# Side-chain replacements in a minibinder against interleukin-7

Target, mammalian interleukin-7: MYLYVLLACVSWVLESHSAPMKIVSGSTQDNHTAVCAEIEKELMADNVTYKGSFERPQNTSEELCYGKFIEGFISTLNNISTKHKNDWHIEKVCKNMRQLTKICPKLKLTGHNCITEKSNFSKFKEALQSVVISIEGWKSCKRIKGVL

Starting binder: GFEELHEQFQLRMIRNVETEEDARRALREYVERALREYERQKAQGGAEEAEREATEYLAEGIETFLIMLN

Predicted starting complex, target first:
Amino acid sequence: MYLYVLLACVSWVLESHSAPMKIVSGSTQDNHTAVCAEIEKELMADNVTYKGSFERPQNTSEELCYGKFIEGFISTLNNISTKHKNDWHIEKVCKNMRQLTKICPKLKLTGHNCITEKSNFSKFKEALQSVVISIEGWKSCKRIKGVL
Amino acid sequence: GFEELHEQFQLRMIRNVETEEDARRALREYVERALREYERQKAQGGAEEAEREATEYLAEGIETFLIMLN
């Protein structure tokens, strides 16, 4: 795509103002903090330790990778839940992680070079909690109301 | 370079953007910085590569902006 064509598109996007956005009764509230708090609650309630090797983020402060890290957490939690069908806490954490990705478009952003490493379950849980706490601290995770 | 500008834009979108006005301001400022970087690299004799990179990263920036609005 030619640079000048792209700049014309950008100019159109930046200058685009539609009619005032329709007011939708019961507009979405930003509730990512509640979802994150529920994840933290279930992690604290789960006292089971699993043997084996688990993938965890190498750098839990890499915010551009959080979408990728959350996908990895979900995959791992789903595998654990399938193998250990009686661990209701893990299943609920997995459900809430999926909910977090649904309500937070920022988690669709992808960084480059999102590195993970092998760890035990305890360090896996620590990394998961660290990422969730960080996301909980974000000002907003909801869709931005606007029209292009 | 362009990669660094793009990363800074994405971090700003995560950390500081709450409203459509915030997002548009962030995108506008990113585009301005990317264009300055393009002209700088073009002046150094790398016009073809600079155009390719600027196009790639600006397109990714537009995608980021659209993701946040949907």
């Amino acid at each position: 795509m030619y640079l000048y064509v792209l700049l014309a598109c950008v100019s159109w996007v930046l200058e685009s103002h539609s009619a005032p956005m329709k007011i939708v009764s019961g507009s979405t509230q930003d509730n990512h903090t509640a979802v994150c708090a529920e994840i933290e609650k279930e992690l604290m309630a789960d006292n089971v330790t699993y043997k084996g090797s688990f993938e965890r983020p190498q750098n839990t402060s890499e915010e551009l990778c959080y979408g990728k890290f959350i996908e990895g957490f979900i995959s791992t939690l789903n595998n654990i839940s399938t193998k250990h069908k009686n661990d209701w806490h893990i299943e609920k954490v997995c459900k809430n992680m999926r909910q977090l990705t649904k309500i937070c478009p920022k988690l669709k952003l992808t960084g480059h070079n999102c590195i993970t490493e092998k760890s035990n379950f305890s360090k896996f849980k620590e990394a998961l909690q660290s990422v969730v706490i960080s996301i909980e601290g974000w000002k907003s995770c909801k869709r931005i109301k606007g029209v292009l | 370079g362009f990669e660094e500008l793009h990363e800074q834009f994405q971090l700003r979108m995560i950390r500081n953007v709450e409203t459509e006005e915030d997002a548009r301001r962030a995108l506008r400022e990113y585009v301005e910085r990317a264009l300055r970087e393009y002209e700088r690299q073009k002046a150094q004799g790398g016009a073809e590569e600079a155009e390719r990179e600027a196009t790639e990263y600006l397109a990714e920036g537009i995608e980021t902006f659209l993701i946040m609005l949907n």

The binder has 70 residues and three helices. Helix 1 meets target Glu63, Leu64, Lys106 and Leu109. Helices 2 and 3 lie against the target's hydrophobic N-terminal helix, from Leu3 to Leu14, and the binder's C-terminal end reaches a target loop around Ile144. All structures and effects on binding here are computed, not measured.

Each mutant is made from the best design so far and compared with it. Replacements always refer to binder residues.

## Mutant 1

What does Ile62→Leu do in helix 3, where the isoleucine packs against target Leu6 and Val10?

Prediction: Binding is expected to stay about the same, and Ile62 remains. Leucine keeps target Val10 and trades Leu6 for Val13. Either hydrophobic shape seems to suit this greasy surface.

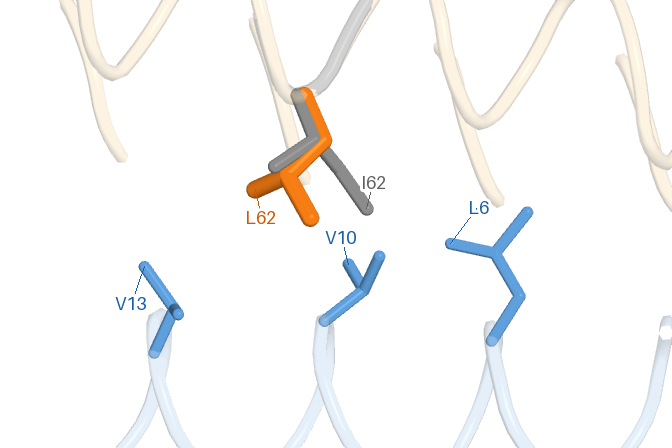
Ile62→Leu near target Leu6, Val10 and Val13, with the old side chain gray, the new one orange and target residues blue. The close-ups each come from a single predicted structure, whose polar contacts are dashed; the description keeps to bonds found in a majority of the models.

## Mutant 2

Glu20 in helix 2 rests on target Gly146, while Thr55 in helix 3 grazes target Tyr2, Leu3 and Leu6. What follows from Glu20→Ile with Thr55→Ile?

Prediction: The pair is computed to be neutral and is not kept. Ile20 packs against target His17 and Ile144, and Ile55 settles onto the residues threonine only brushed. Added hydrophobic contact does not guarantee a gain.

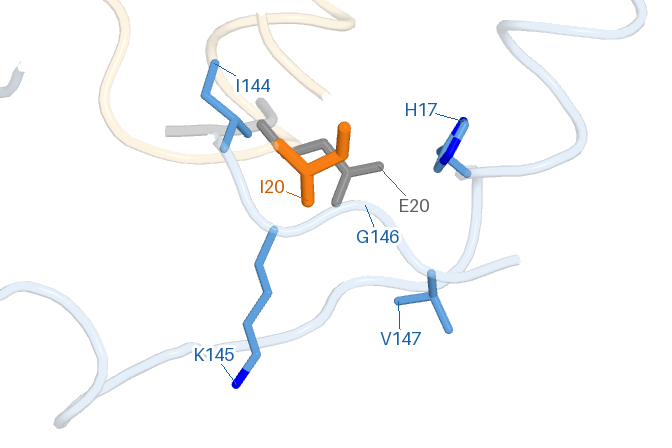
Glu20→Ile with target His17 and Ile144 through Val147.

## Mutant 3

Tyr38 in helix 2 leans on target Leu3. How does Tyr38→Met fare?

Prediction: Little change in binding is predicted, so tyrosine stays. Methionine also reaches target Leu3, suggesting that this contact needs no aromatic ring. Elsewhere, binder Glu20 loses touch with target Gly146.

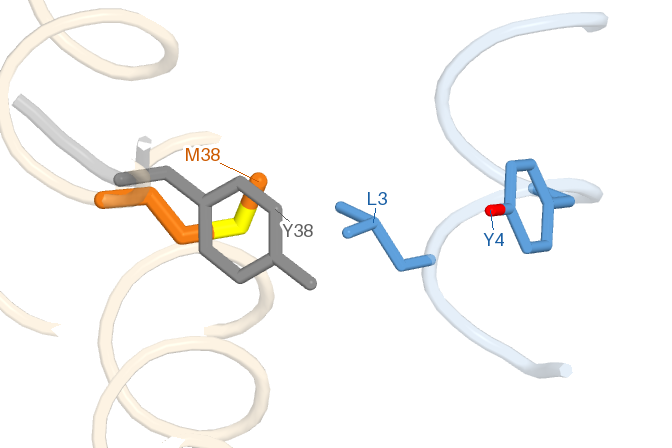
Tyr38→Met beside target Leu3 and Tyr4.

## Mutant 4

Glu51 in helix 3 also packs against target Leu3. What is the effect of Glu51→Val?

Prediction: This is expected neither to help nor to hurt, and Glu51 is retained. The shorter valine hardly reaches target Leu3, and binder Glu20 again leaves target Gly146. Neither contact appears decisive.

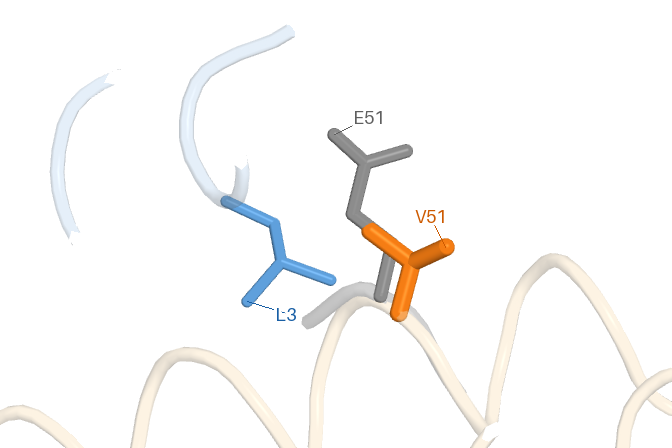
Glu51→Val beside target Leu3.

## Mutant 5

Val17, in the loop after helix 1, lightly touches target Lys106 and Ile144. What happens with Val17→Phe?

Prediction: The replacement is predicted to diminish binding and is dropped. The complex has no reliable modelled arrangement, so new contacts cannot be assigned. The loop may lack room for a ring.

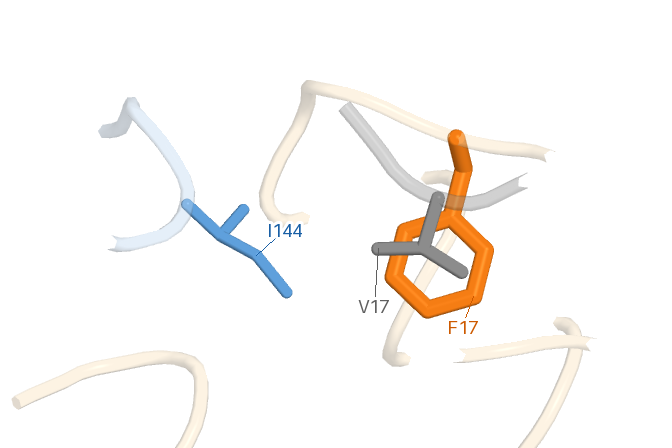
Val17→Phe near target Ile144.

## Mutant 6

Leu69, at the end of helix 3, packs against target Ile144. What does Leu69→Gln change?

Prediction: Glutamine is computed to be favorable and joins the best design so far. It only skims target Arg143 and Ile144, so new packing does not explain the gain. A polar side chain may better suit this edge, near the target's basic residues.

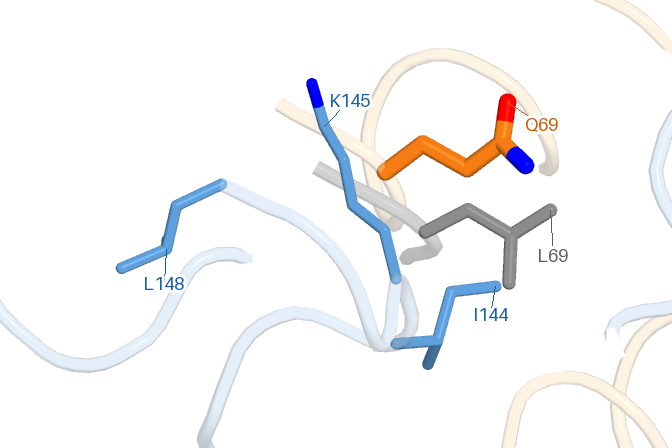
Leu69→Gln with target Ile144, Lys145 and Leu148.

## Mutant 7

In helix 1, Gln10 lies against target Leu64. How does Gln10→Leu affect binding?

Prediction: Leucine is predicted to boost binding and is carried forward. It keeps the contact with target Leu64, while binder Met68 gains one with target Pro105. A nonpolar side chain probably matches the target's leucine better than an amide, which is costly to shield from water.

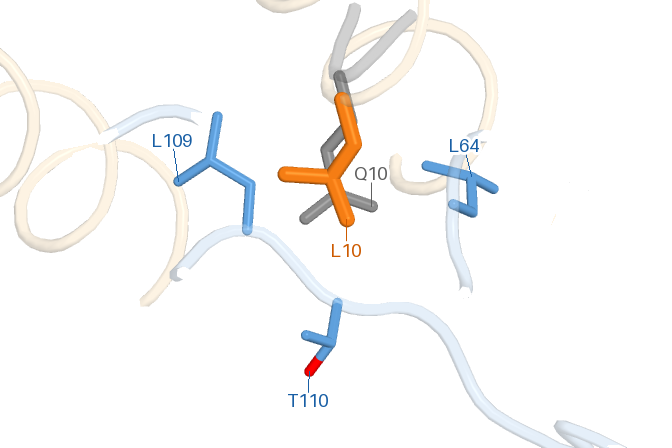
Gln10→Leu with target Leu64, Leu109 and Thr110.

## Mutant 8

Arg15 in helix 1 forms a salt bridge with target Glu63, and Leu27 in helix 2 packs against target Leu14. What comes of Arg15→Tyr with Leu27→Phe?

Prediction: Together they are expected to hurt binding severely, and both are discarded. The binder cannot be placed with confidence. Tyrosine lacks the charge for the salt bridge, and phenylalanine may crowd target Leu14, but their effects cannot be separated.

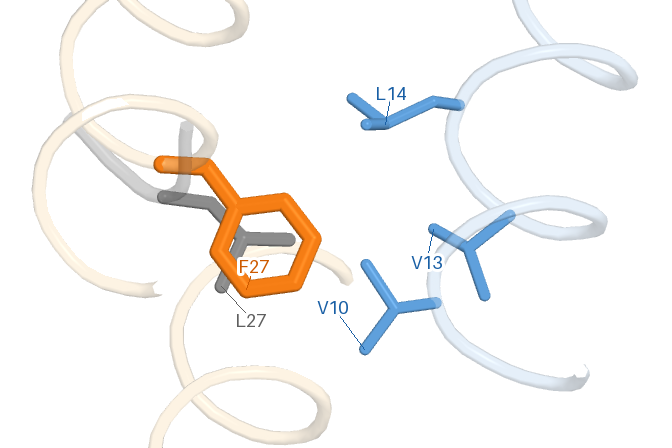
Leu27→Phe near target Val10, Val13 and Leu14.

## Mutant 9

Arg28 in helix 2 is another neighbor of target Leu14. What does Arg28→Phe do?

Prediction: Computed binding is essentially unchanged, and arginine stays. The ring packs against target Leu14 too, so the contact seems to depend on a carbon-rich surface rather than on charge.

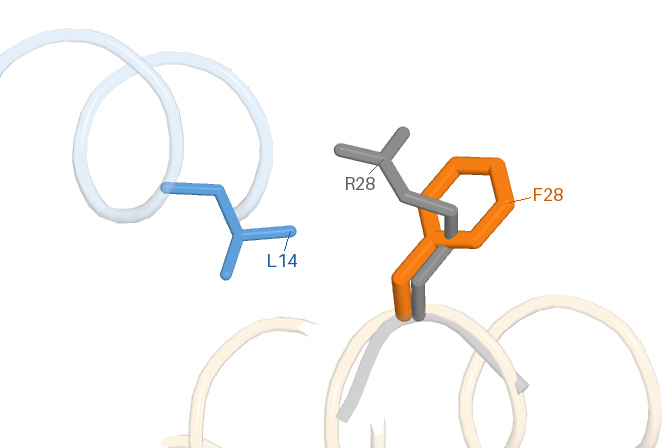
Arg28→Phe beside target Leu14.

## Mutant 10

The backbone of Val17 now hydrogen-bonds to target Lys106, and Leu58 in helix 3 brushes target Leu3, Leu6 and Leu7. How do Val17→Ile and Leu58→Val fare together?

Prediction: The combination is computed to be unfavorable and is set aside. Ile17 keeps the hydrogen bond, Val58 packs against target Leu6, and binder Ala54 gains target Leu3. However, binder Glu18, Glu20 and Ala59 lose target Ser140, Ile144 and Leu6, respectively. Either replacement could be shifting the fit.

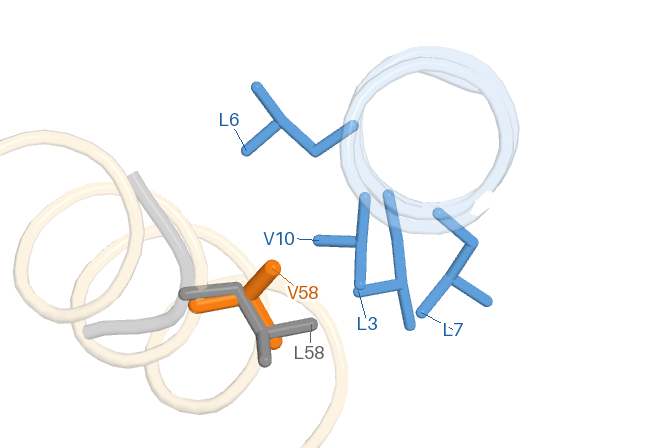
Leu58→Val with target Leu3, Leu6, Leu7 and Val10.

## Mutant 11

Met13 in helix 1 makes only glancing contact with target Lys106 and Leu109. What results from Met13→Phe?

Prediction: Phenylalanine is expected to hurt, so methionine remains. The ring packs against target Leu109 and its backbone bonds to target Lys106. Binder Gln69 gains target Gly146, while binder Glu20 loses target Ile144. These contacts do not clearly explain the decline.

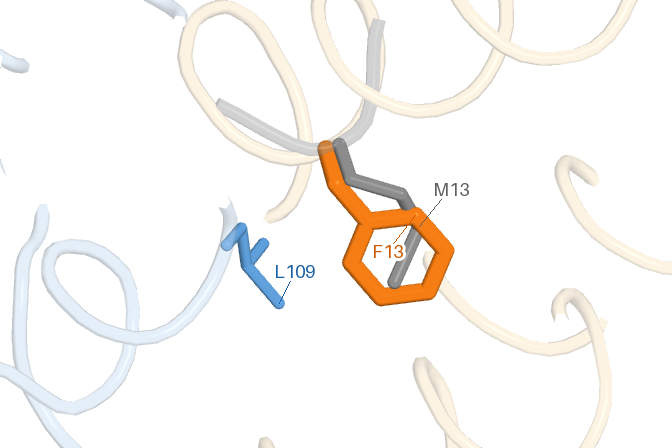
Met13→Phe beside target Leu109.

## Mutant 12

Tyr38 touches target Leu3. Met68 in helix 3 sits among target Pro105, Lys106 and Ile144, with a backbone-to-backbone hydrogen bond to Ile144. What follows from Tyr38→Phe with Met68→Phe?

Prediction: This mutant is predicted to diminish binding sharply and is not adopted. Phe38 keeps its contact, while Phe68 keeps the hydrogen bond but trades target Pro105 for Leu109. Binder Glu7 also comes near the like-charged target Glu62. Since position 38 tolerated methionine, the rigid ring at 68 is the likelier cause, though the pair cannot prove it.

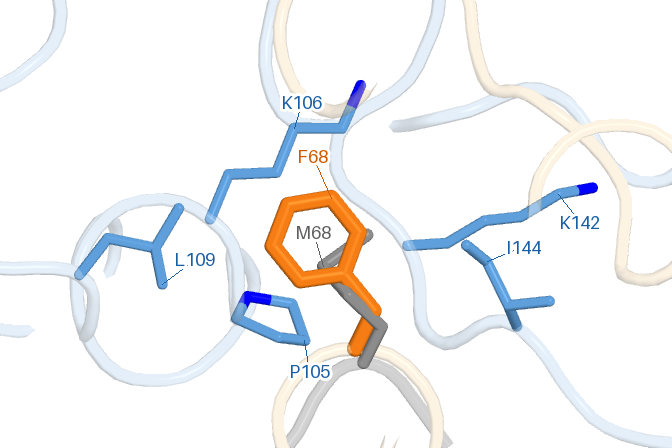
Met68→Phe among target Pro105, Lys106, Leu109 and Ile144.

## Mutant 13

Leu66 in helix 3 has no persistent contact with the target. What is the effect of Leu66→His?

Prediction: Histidine is expected to help and enters the best design so far. It makes no lasting target contact either, although binder Leu58 now packs against target Leu7. The benefit may be indirect, perhaps through the seating of helix 3.

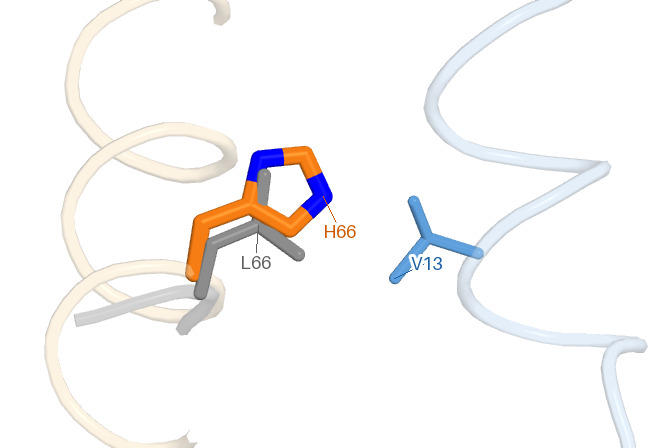
Leu66→His with target Val13.

## Mutant 14

Val17 bonds through its backbone to target Lys106, and Gln69 now rests on target Ile144. What happens with Val17→Trp and Gln69→Glu?

Prediction: The pair is computed to be strongly unfavorable, and neither is kept. Trp17 loses the hydrogen bond and lies against target Arg143 and Ile144, while Glu69 stays on Ile144. Binder Ala23 also reaches target Ile144, and binder Glu18 exchanges target Ser140 for a salt bridge with Lys139. Given the result with Phe17, the bulky tryptophan is the main suspect.

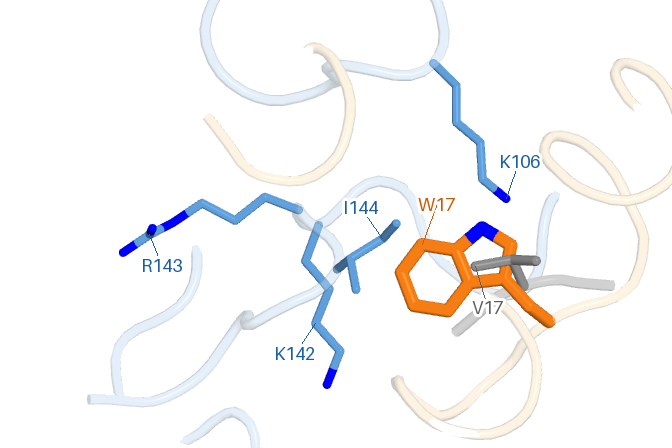
Val17→Trp with target Lys106, Lys142, Arg143 and Ile144.

## Mutant 15

Glu3 in helix 1 grazes target His112, while Glu20 packs against target Ile144 and shares a backbone hydrogen bond with it. What do Glu3→Thr and Glu20→Met do?

Prediction: Diminished binding is predicted, so both glutamates stay. Thr3 has no stable target contact, and Met20 touches target Ile144 and Gly146 without the hydrogen bond. Binder Gln69 gains target Leu148, but binder Phe65 leaves Ile144, and binder Arg24 and Glu51 lose bonds to the target backbone at Val13 and Met1. The lost bonds may matter, though neither replacement can be singled out.

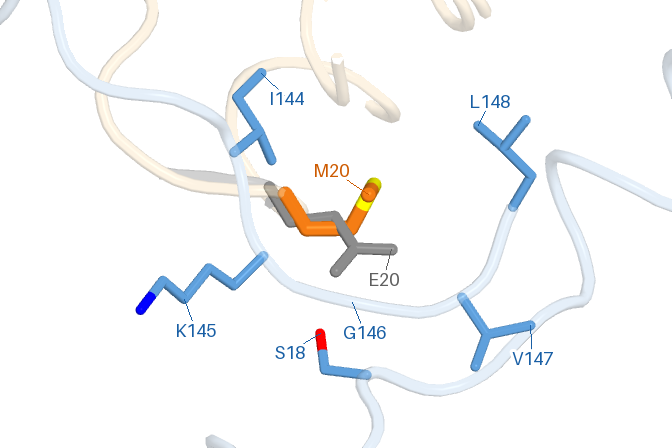
Glu20→Met with target Ser18 and Ile144 through Leu148.

## Mutant 16

Met68 is now surrounded by target Pro105, Lys106, Leu109 and Ile144, and retains its backbone bond to Ile144. How does Met68→Trp fare?

Prediction: Tryptophan is expected to hurt greatly and is rejected. No dependable arrangement of the complex emerges. Together with the Phe68 mutant, this suggests a niche that accepts a slender, flexible chain more readily than a ring.

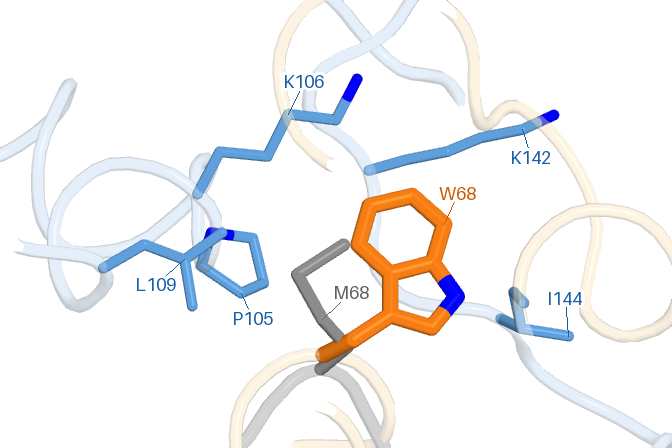
Met68→Trp among target Pro105, Lys106, Leu109 and Ile144.

## Mutant 17

Leu10 in helix 1 packs against target Leu64. What does Leu10→Arg change?

Prediction: Arginine is computed to be unfavorable, and leucine stays. The new side chain leaves target Leu64 and hydrogen-bonds to the backbone of target Thr110. That bond apparently cannot repay the lost hydrophobic packing, consistent with leucine's predicted advantage over glutamine.

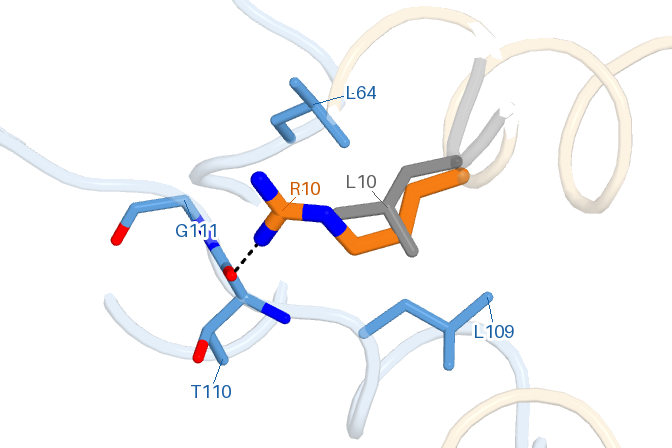
Leu10→Arg with target Leu64, Leu109 and Thr110.

## Mutant 18

In helix 3, Ala54 just reaches target Leu3 and Gln69 lies against target Ile144. What comes of Ala54→Val with Gln69→Glu?

Prediction: The pair is predicted to boost binding, and both are kept. Val54 packs against target Leu3, and Glu69 moves to target Lys145. Binder Thr19 gains target Val147 and Leu148, and binder Glu20 forms a backbone bond with Val147. Meanwhile, binder Glu20 and Phe65 leave target Ile144, and binder Met68 leaves Pro105.

Valine may fill a gap, and glutamate may suit the basic loop, although no salt bridge is seen. Neither earns the credit alone, but Glu69's presence here adds to the suspicion that Trp17 caused the decline in mutant 14.

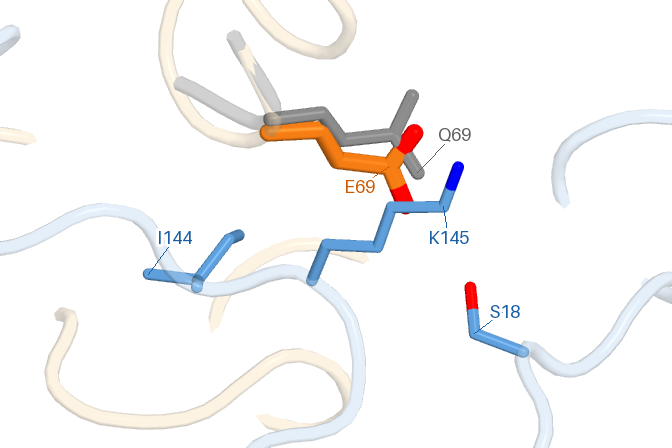
Gln69→Glu with target Ser18, Ile144 and Lys145.

## The resulting design

The best design overall is mutant 18: GFEELHEQFLLRMIRNVETEEDARRALREYVERALREYERQKAQGGAEEAEREVTEYLAEGIETFHIMEN

It carries Gln10→Leu, Ala54→Val, Leu66→His and Leu69→Glu, the last by way of glutamine. Its predicted binding is far better than that of the starting binder, and its interface is modelled with confidence.

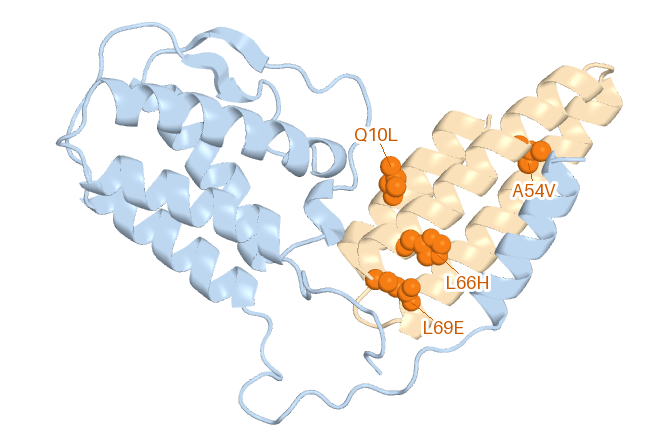
The whole final complex, with the target pale blue, the binder pale orange and side chains that differ from the start as orange spheres.

## What this target wants from a binder

The predictions favor nonpolar cover for the target's N-terminal helix, supplied by binder Leu27, Val31, Leu35, Tyr38, Val54, Leu58, Ile62 and Phe65. This surface tolerates alternatives at binder positions 28, 38, 51 and 62. Target Leu64 is covered by binder Leu10, Leu11 and Ile14, and at position 10 leucine is favored over glutamine and arginine.

Polar contacts frame these patches in the model. Binder Arg15 pairs with target Glu63, binder Glu20 and Arg24 bond to the target backbone, and the binder backbone at 14 and 17 bonds to target Lys106. Keeping these is prudent, though none is tested in isolation.

Near the target's C-terminal loop, the predictions favor a small valine at binder position 17, flexible methionine at 68 and a polar residue at 69, with histidine over leucine at nearby 66. They argue against aromatic rings at 13, 17 and 68, and against combining Tyr15 with Phe27. Even where a larger side chain adds contacts, predicted binding can fall.